The target is NlpC/P60 family protein from Bacillota, and the binder is a nanobody.

Target sequence: MEKMTENMIHWAESKLGSTEYAGWCLSFIEDALEISNGIEIFGGDSAKESCEMYYDAIQTGVPERGAFVFYDCLCPSENGPVGWGHCGISLGDGRVIHAWDIVRIDDYLAIEKLTALTGDHPKYLGWVALERVLSQKPIM
Starting nanobody: QVQLQESGGGLVQAGGSLRLSCAASGNIYRIYRMGWYRQAPGKEREFVAAIRHSGRAYYADSVKGRFTISRDNAKNTVYLQMNSLKPEDTAVYYCASSRGKYWGQGTQVTVSS

Folding the sequences together gives this model.
Amino acid sequence: MEKMTENMIHWAESKLGSTEYAGWCLSFIEDALEISNGIEIFGGDSAKESCEMYYDAIQTGVPERGAFVFYDCLCPSENGPVGWGHCGISLGDGRVIHAWDIVRIDDYLAIEKLTALTGDHPKYLGWVALERVLSQKPIM
Amino acid sequence: QVQLQESGGGLVQAGGSLRLSCAASGNIYRIYRMGWYRQAPGKEREFVAAIRHSGRAYYADSVKGRFTISRDNAKNTVYLQMNSLKPEDTAVYYCASSRGKYWGQGTQVTVSS
Repeated sequence: MEKMTENMIHWAESKLGSTEYAGWCLSFIEDALEISNGIEIFGGDSAKESCEMYYDAIQTGVPERGAFVFYDCLCPSENGPVGWGHCGISLGDGRVIHAWDIVRIDDYLAIEKLTALTGDHPKYLGWVALERVLSQKPIM
Repeated sequence: QVQLQESGGGLVQAGGSLRLSCAASGNIYRIYRMGWYRQAPGKEREFVAAIRHSGRAYYADSVKGRFTISRDNAKNTVYLQMNSLKPEDTAVYYCASSRGKYWGQGTQVTVSS
């Protein structure tokens, strides 16, 4: 577990400043875990869906190192605002590495001050331990 | 609701090649990861390959070096180029979202000796 966590974080940090994942926050954190460790994981199609899939293990407070960190965030849609959400990887010291406009590191609560294209701000929901992410089975 | 449509399966001799396609349509949000799975008669469905929106690919060990997955994000279509086919590659091949939420109907690939 510790090796997988450090592989993921090292990979994620190698992307700092990159625009490759702009608008693809879930892809960034799942690629970090999957590519760095040669595995496949089975999250949702958005940060919101992944948060819902891991709902049984959501925790509050300062995220532990390697945890997936989730935020609520509204996006425009034909049926009104839709909370597709935002997410990142905890560095364990209150900082989160995440793909916003670029891959960047911010304090987990300072992320709430970022402004989405909708004018909305992320709202911290909590974190999920990496063990729970790794335990998720495919949805059939 | 998302629909996935496979095509390109068929009968091919060992050593031959096939190219499978999977087009996504319907109420498409962001399909950031798509993949291929296969199921041979009497066996469990197994992972073959997946590709992310970025173009990064991941393969099962049994197909590395022989199969190549690619995607055209503008068309929401994923391709599986299968080279150097072996009889053990015979299976129904399923396109799926990267999260396994949506599956296609499958396309038969049969590799004869």

The structures here, and the direction of every change in binding, come from computation; no experiment has confirmed them. Residues are counted straight along each chain as shown.

The first mutant carries Arg33Phe/Arg99Ser, set against the starting nanobody, which serves as the first working design. Arg33 lies in CDR1 and Arg99 in CDR3. The starting nanobody has no reliable modelled pose, so what these arginines touch is unknown. Arg33Phe/Arg99Ser is expected to weaken binding. The mutant has no dependable pose either, so contacts can't explain the result, and the two edits can't be told apart. The working design stays as it was.

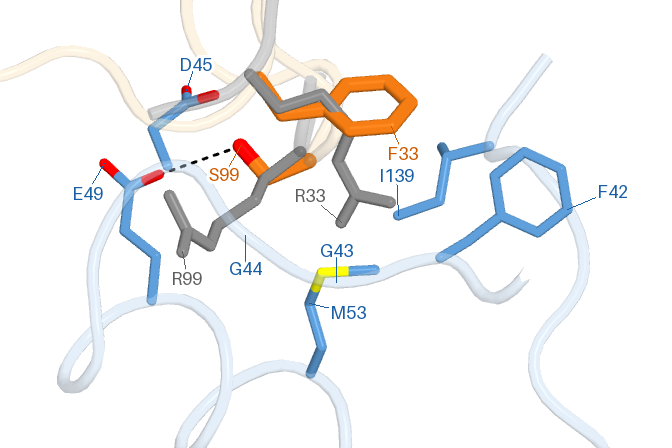
Close-up of Arg33Phe/Arg99Ser, with old side chains gray, new ones orange and target residues blue, among them Phe42, Gly44, Asp45 and Glu49. Dashes in these pictures mark polar contacts in a single prediction; the description keeps to bonds found in a majority of the models.

Next comes Arg99Thr alone, at the same CDR3 position. Again, the old arginine's contacts are unknown. Carrying Arg99Thr, the binder is, by prediction, improved in binding relative to the working design. Now there is a pose to read: Thr99 rests against the target's Gly44 and hydrogen-bonds to its Asp45. A small side chain with a hydroxyl plausibly suits a spot shared by a glycine and an acid. Serine offers a hydroxyl too, but it was tried only alongside Arg33Phe, so the two results don't conflict. Thr99 joins the working design.

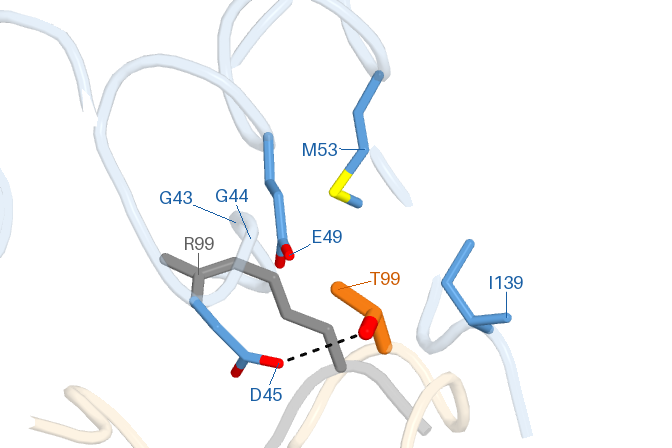
Close-up of Arg99Thr, with the target's Gly43, Gly44, Asp45 and Glu49 among the residues drawn.

His53Tyr is an edit in CDR2. In the working design, His53 lies against the target's Trp24 and hydrogen-bonds to Ser27. The His53Tyr variant's affinity probably sinks below that of the working design. The model no longer places the binder with confidence, so the new contacts are unknown. Tyrosine keeps an aromatic ring, but it is larger than histidine, and the extra bulk may not fit between these neighbors. His53 stays.

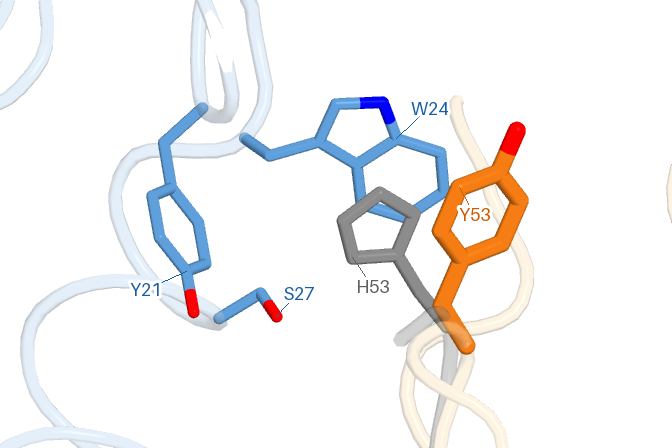
Close-up of His53Tyr beside the target's Tyr21, Trp24 and Ser27.

The same histidine is then replaced by a smaller polar residue, His53Asn. The contacts at stake are again Trp24 and Ser27 on the target. The binder bearing His53Asn is predicted to stick to the target worse than the working design. No trustworthy pose emerges. Asparagine can still hydrogen-bond, but it has no ring to lay against Trp24, which may be what is missed. His53 is retained.

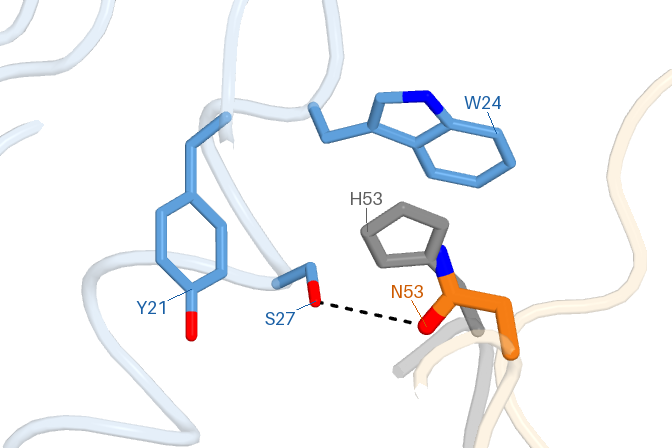
Close-up of His53Asn, showing the target's Tyr21, Trp24 and Ser27.

Arg30Asp moves to CDR1 and reverses a charge. The binder's Arg30 packs against the target's Trp24 and hydrogen-bonds to the backbone of Gly23. The predicted outcome of Arg30Asp for engagement of the target is a large loss. The mutant's pose can't be trusted, so its contacts stay unread. Aspartate is shorter than arginine and negatively charged, and it probably can't replace that long reach across Gly23 and Trp24. Arg30 remains.

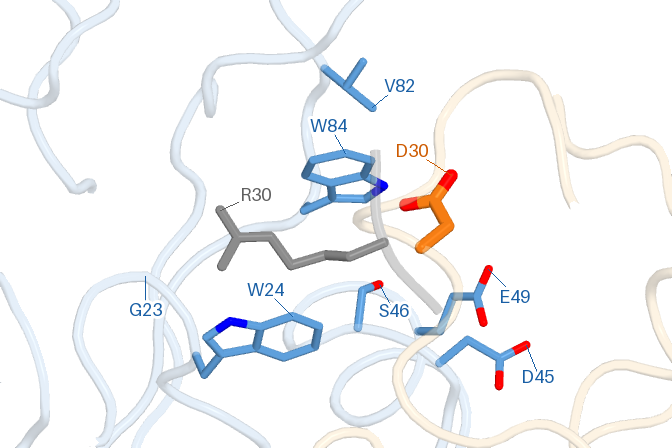
Close-up of Arg30Asp, with the target's Gly23, Trp24, Asp45 and Trp84 among the residues drawn.

Ser54Thr/Ser98Asn pairs an edit in CDR2 with one in CDR3. Ser54 only grazes the target's Asp31, while Ser98 hydrogen-bonds to Asp45. As long as Ser54Thr/Ser98Asn is included, the binder is predicted to underperform the working design. The modelled pose is too uncertain to show what either new residue does. Losing the Ser98 hydrogen bond to Asp45 is one possible cause, but nothing here separates the two edits. Both serines stay.

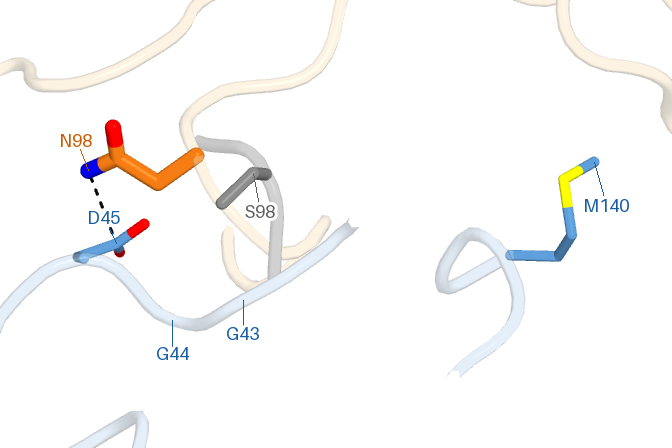
Close-up of Ser98Asn, from the Ser54Thr/Ser98Asn pair, near the target's Gly43, Gly44, Asp45 and Met140.

Arg52Trp/Tyr58Leu changes two CDR2 residues. Arg52 forms salt bridges with the target's Glu34 and Glu40 and hydrogen-bonds to the backbone of Ile41. Tyr58 hydrogen-bonds to Glu34 and packs against Glu40. Arg52Trp/Tyr58Leu is expected to weaken binding greatly. No confident placement survives. Tryptophan has no positive charge and leucine no hydroxyl, so together they probably leave the target's acids poorly answered. The shares of the two can't be split, and both original residues are kept.

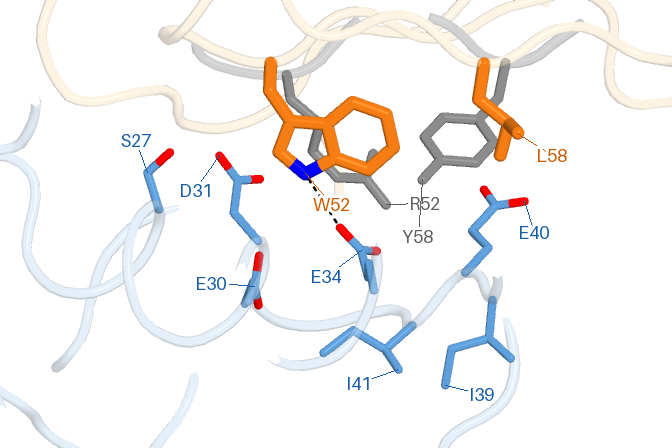
Close-up of Arg52Trp/Tyr58Leu facing the target's Glu30, Asp31, Glu34, Glu40 and Ile41.

Ser97Met swaps a small polar CDR3 residue for a longer, greasy one. Ser97 hydrogen-bonds to the target's Asp45. Carrying Ser97Met, the binder is predicted to be essentially unchanged in binding relative to the working design. Met97 makes only slight contact with Asp45. Elsewhere, the binder's Arg45 now packs on Met140 and its Tyr58 on Glu34; Arg52 trades its salt bridge with Glu40 for one with Glu30, and Thr99 loses its packing on Gly44. These gains and losses may roughly cancel. Ser97 is kept.

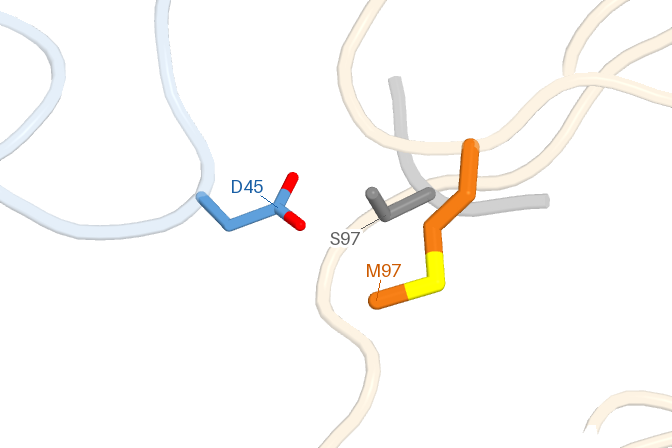
Close-up of Ser97Met at the target's Asp45.

Ile28Leu/Gly100Glu joins a subtle CDR1 edit to a drastic one in CDR3. Both old residues sit at the edge of things: Ile28 has slight contact with the target's Trp84, and Gly100 with Met140. The affinity of the Ile28Leu/Gly100Glu variant probably sinks below that of the working design. Its pose is unreliable. Since the nearby target surface is rich in acids, the glutamate's negative charge is a plausible problem, though the pair was never separated. Neither edit is carried forward.

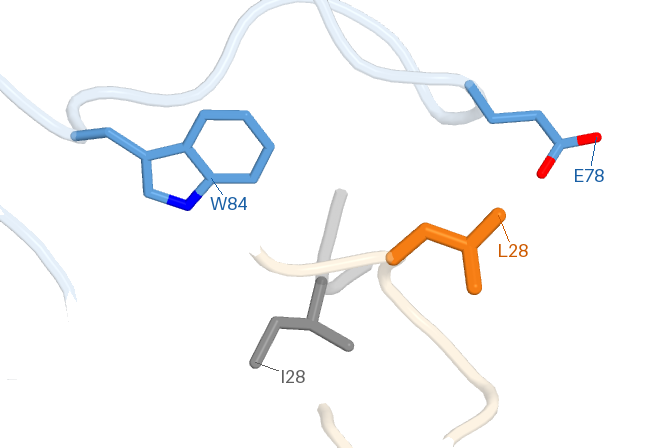
Close-up of Ile28Leu, from the Ile28Leu/Gly100Glu pair, near the target's Glu78 and Trp84.

Arg30Leu/His53Tyr returns to two familiar positions. Arg30 holds the Gly23 backbone and Trp24; His53 touches Trp24 and Ser27. The binder bearing Arg30Leu/His53Tyr is predicted to stick to the target far worse than the working design. Once more, there is no pose to rely on. Leucine can pack, but it can't hydrogen-bond through its side chain as Arg30 does. His53Tyr was unfavorable by itself, so Arg30Leu may add to the damage, but it wasn't tested alone. Both old residues stay.

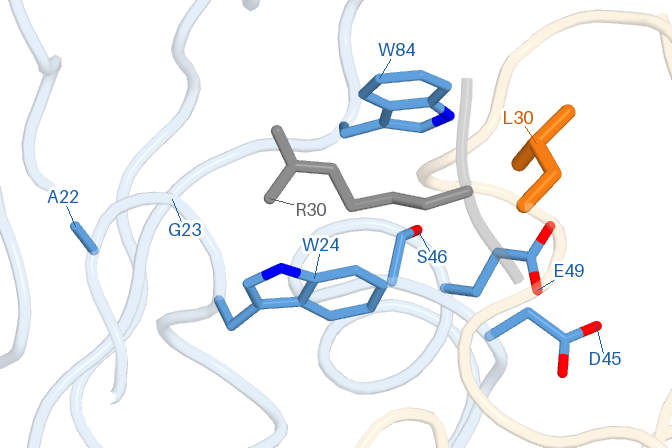
Close-up of Arg30Leu, from the Arg30Leu/His53Tyr pair, with the target's Gly23, Trp24, Asp45 and Trp84 among the residues drawn.

His53Arg tests a long, charged side chain where His53 meets Trp24 and Ser27. The predicted outcome of His53Arg for engagement of the target is a loss. The new arginine's contacts can't be read, for want of a confident pose. Arginine is longer than histidine and lacks its aromatic ring, so it probably can't reproduce the same compact pairing. His53 holds its place.

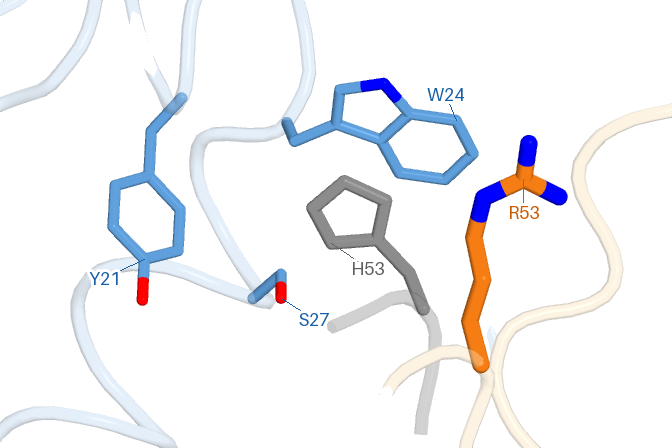
Close-up of His53Arg next to the target's Tyr21, Trp24 and Ser27.

Tyr32Ile/Ser98Arg changes CDR1 and CDR3 together. Tyr32 packs against the target's Leu26, Ser27, Glu30 and Asp45 and hydrogen-bonds to Glu30; Ser98 hydrogen-bonds to Asp45. As long as Tyr32Ile/Ser98Arg is included, the binder is predicted to outbind the working design by a wide margin. Ile32 keeps only Leu26 and Ser27. Arg98 forms a salt bridge with Glu30, packs on Phe42 and Gly43, and hydrogen-bonds to the backbone of Gly43 and Gly44. The binder's Arg52 also shifts, giving up Glu40 and the Ile41 backbone for salt bridges with Glu30 and Asp31. Added positive charge beside these acids probably helps, but the pair shares the credit. Ile32 and Arg98 enter the working design.

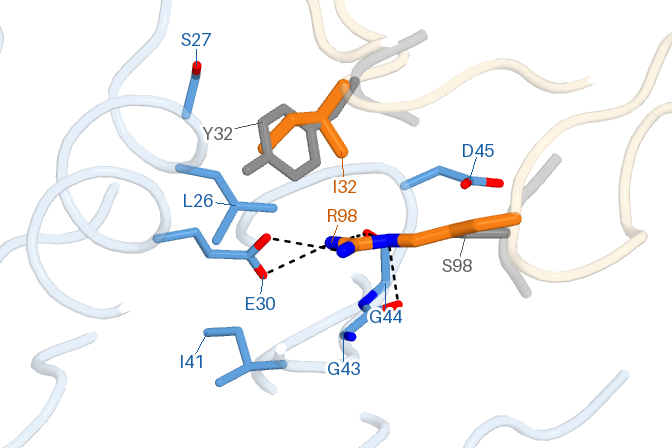
Close-up of Tyr32Ile/Ser98Arg among the target's Leu26, Ser27, Glu30, Gly43, Gly44 and Asp45.

Ile32Val/Ser54Thr makes two small edits, in CDR1 and CDR2. Ile32 packs on the target's Leu26 and Ser27, while Ser54 now hydrogen-bonds to Asp31. Ile32Val/Ser54Thr is expected to improve binding. Val32 keeps both contacts, and its backbone hydrogen-bonds with that of Asp45. Thr54 leaves Asp31 and packs on Tyr21. Nearby, His53 gains contact with Tyr21 and the Glu20 backbone, and Arg56 gains a salt bridge with Asp31 while losing a hydrogen bond to the Ile39 backbone. Threonine's extra methyl may help it pack on Tyr21, though the edits can't be credited separately. Val32 and Thr54 are carried forward.

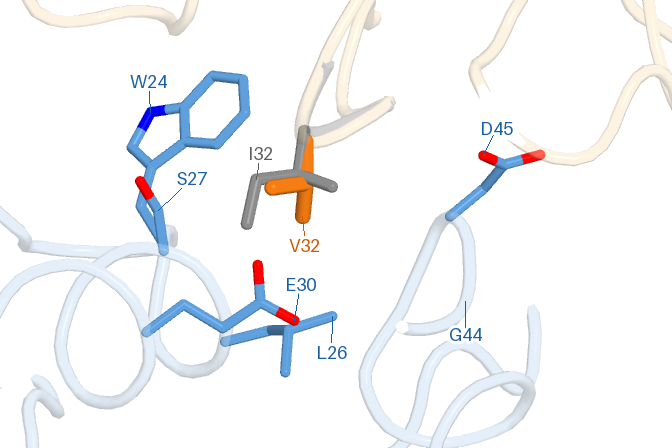
Close-up of Ile32Val, from the Ile32Val/Ser54Thr pair, near the target's Leu26, Ser27, Gly44 and Asp45.

Arg33Gln/Tyr58Asp alters CDR1 and CDR2. Arg33 forms a salt bridge with the target's Glu40; Tyr58 hydrogen-bonds to Glu34 and packs on both Glu34 and Glu40. Carrying Arg33Gln/Tyr58Asp, the binder is predicted to be impaired in binding relative to the working design. Gln33 has only a faint contact with Asp45, and Asp58 sits close to Glu40, negative beside negative. New contacts from Asn27 and Tyr29 at the target's Cys75, Pro76 and Asn79 evidently don't compensate. Losing a positive charge and adding a negative one is the likely trouble, with the shares unknown. Arg33 and Tyr58 stay.

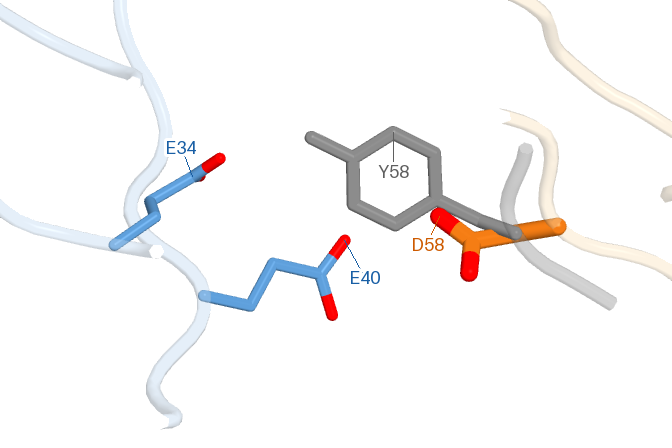
Close-up of Tyr58Asp, from the Arg33Gln/Tyr58Asp pair, at the target's Glu34 and Glu40.

Ile31Glu/Arg98Asp puts two acids into the binder. Ile31, in CDR1, packs on the target's Asp45, and Arg98 has its salt bridge with Glu30 plus its contacts along Phe42, Gly43 and Gly44. The Ile31Glu/Arg98Asp variant's affinity probably sinks far below that of the working design. The model offers no credible pose. Negative side chains facing Glu30 and Asp45 would be expected to repel, but the test doesn't say which edit costs more. Ile31 and Arg98 remain.

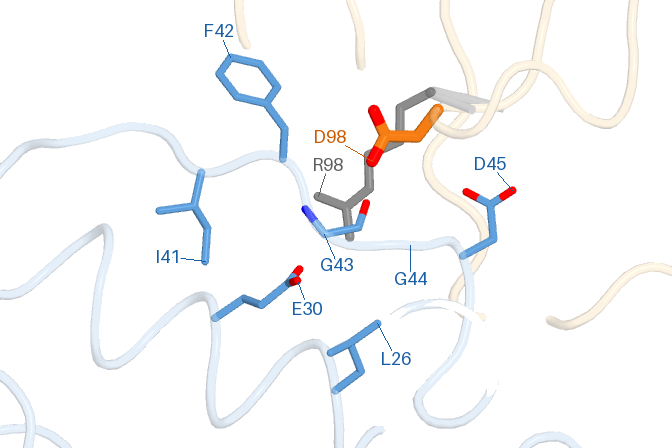
Close-up of Arg98Asp, from the Ile31Glu/Arg98Asp pair, with the target's Glu30, Phe42, Gly43, Gly44 and Asp45 among the residues drawn.

Ile31Arg/Arg98His revisits both positions, this time without adding acids. The old contacts are the same: Ile31 on Asp45, and Arg98 on Glu30 and the glycine loop. The binder bearing Ile31Arg/Arg98His is predicted to stick to the target far worse than the working design. Its pose, too, is unresolved. Histidine is shorter than arginine and often uncharged, so it may not replace Arg98's salt bridge and loop contacts; what Arg31 contributes is unclear. The working design is unchanged.

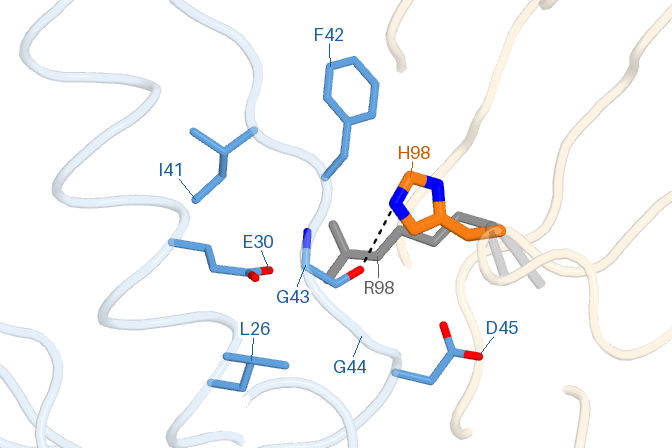
Close-up of Arg98His, from the Ile31Arg/Arg98His pair, with the target's Glu30, Phe42, Gly43, Gly44 and Asp45 among the residues drawn.

Asn27Lys sits near the start of CDR1, where Asn27 has only a slight contact with the target's Glu78. The predicted outcome of Asn27Lys for engagement of the target is essentially no change. Lys27 packs on Val82 and Trp84, while the binder's Arg30 loses its packing on Gly23. One contact gained for another lost may explain the balance. Asn27 stays.

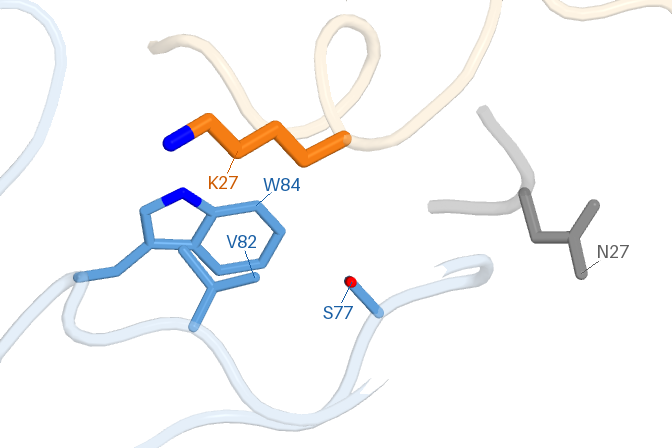
Close-up of Asn27Lys near the target's Ser77, Val82 and Trp84.

The best design overall is therefore the one with Val32, Thr54, Arg98 and Thr99, predicted to bind far better than the starting nanobody.

Final nanobody: QVQLQESGGGLVQAGGSLRLSCAASGNIYRIVRMGWYRQAPGKEREFVAAIRHTGRAYYADSVKGRFTISRDNAKNTVYLQMNSLKPEDTAVYYCASRTGKYWGQGTQVTVSS

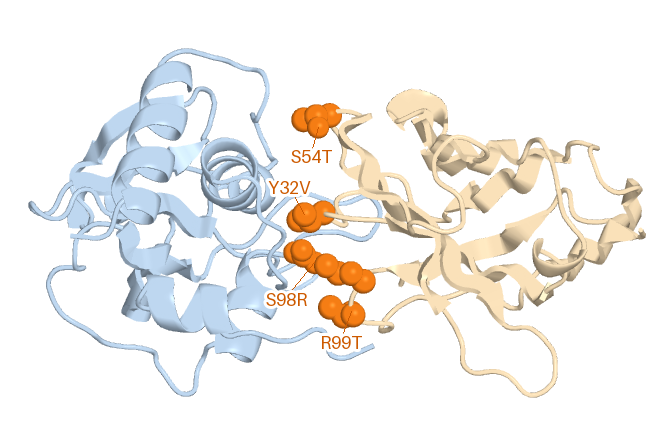
The whole final complex, with the target pale blue, the binder pale orange, and the side chains that differ from the start as orange spheres.

What does this target want from a binder? Above all, the predictions favor positive charge against its acids. In the final model, Arg52 meets Glu30, Asp31 and Glu34; Arg56 meets Asp31 and Glu34; Arg33 meets Glu40; Arg98 meets Glu30; and Lys101 meets Glu49. Tyr58 adds a hydroxyl and a ring beside Glu34 and Glu40. Acids introduced at positions 30, 31, 58, 98 and 100 all appeared in weaker mutants, though only Arg30Asp was tested alone.

Position 53 gives the clearest lesson: tyrosine, asparagine and arginine each fared worse alone, so histidine is the one to keep. Position 30 favors a long arginine. Position 99 favors a small threonine over arginine, next to Gly44 and Asp45. Position 32 appears to accept a compact greasy residue, and position 54 a threonine, though both were changed only in company. Ile31 is best left alone, since both pairs that replaced it lost badly, even if Arg98 may account for much of that. Positions 27 and 97 look tolerant of the single edits tried, which makes them reasonable places to explore, but not where the predictions place the main gains.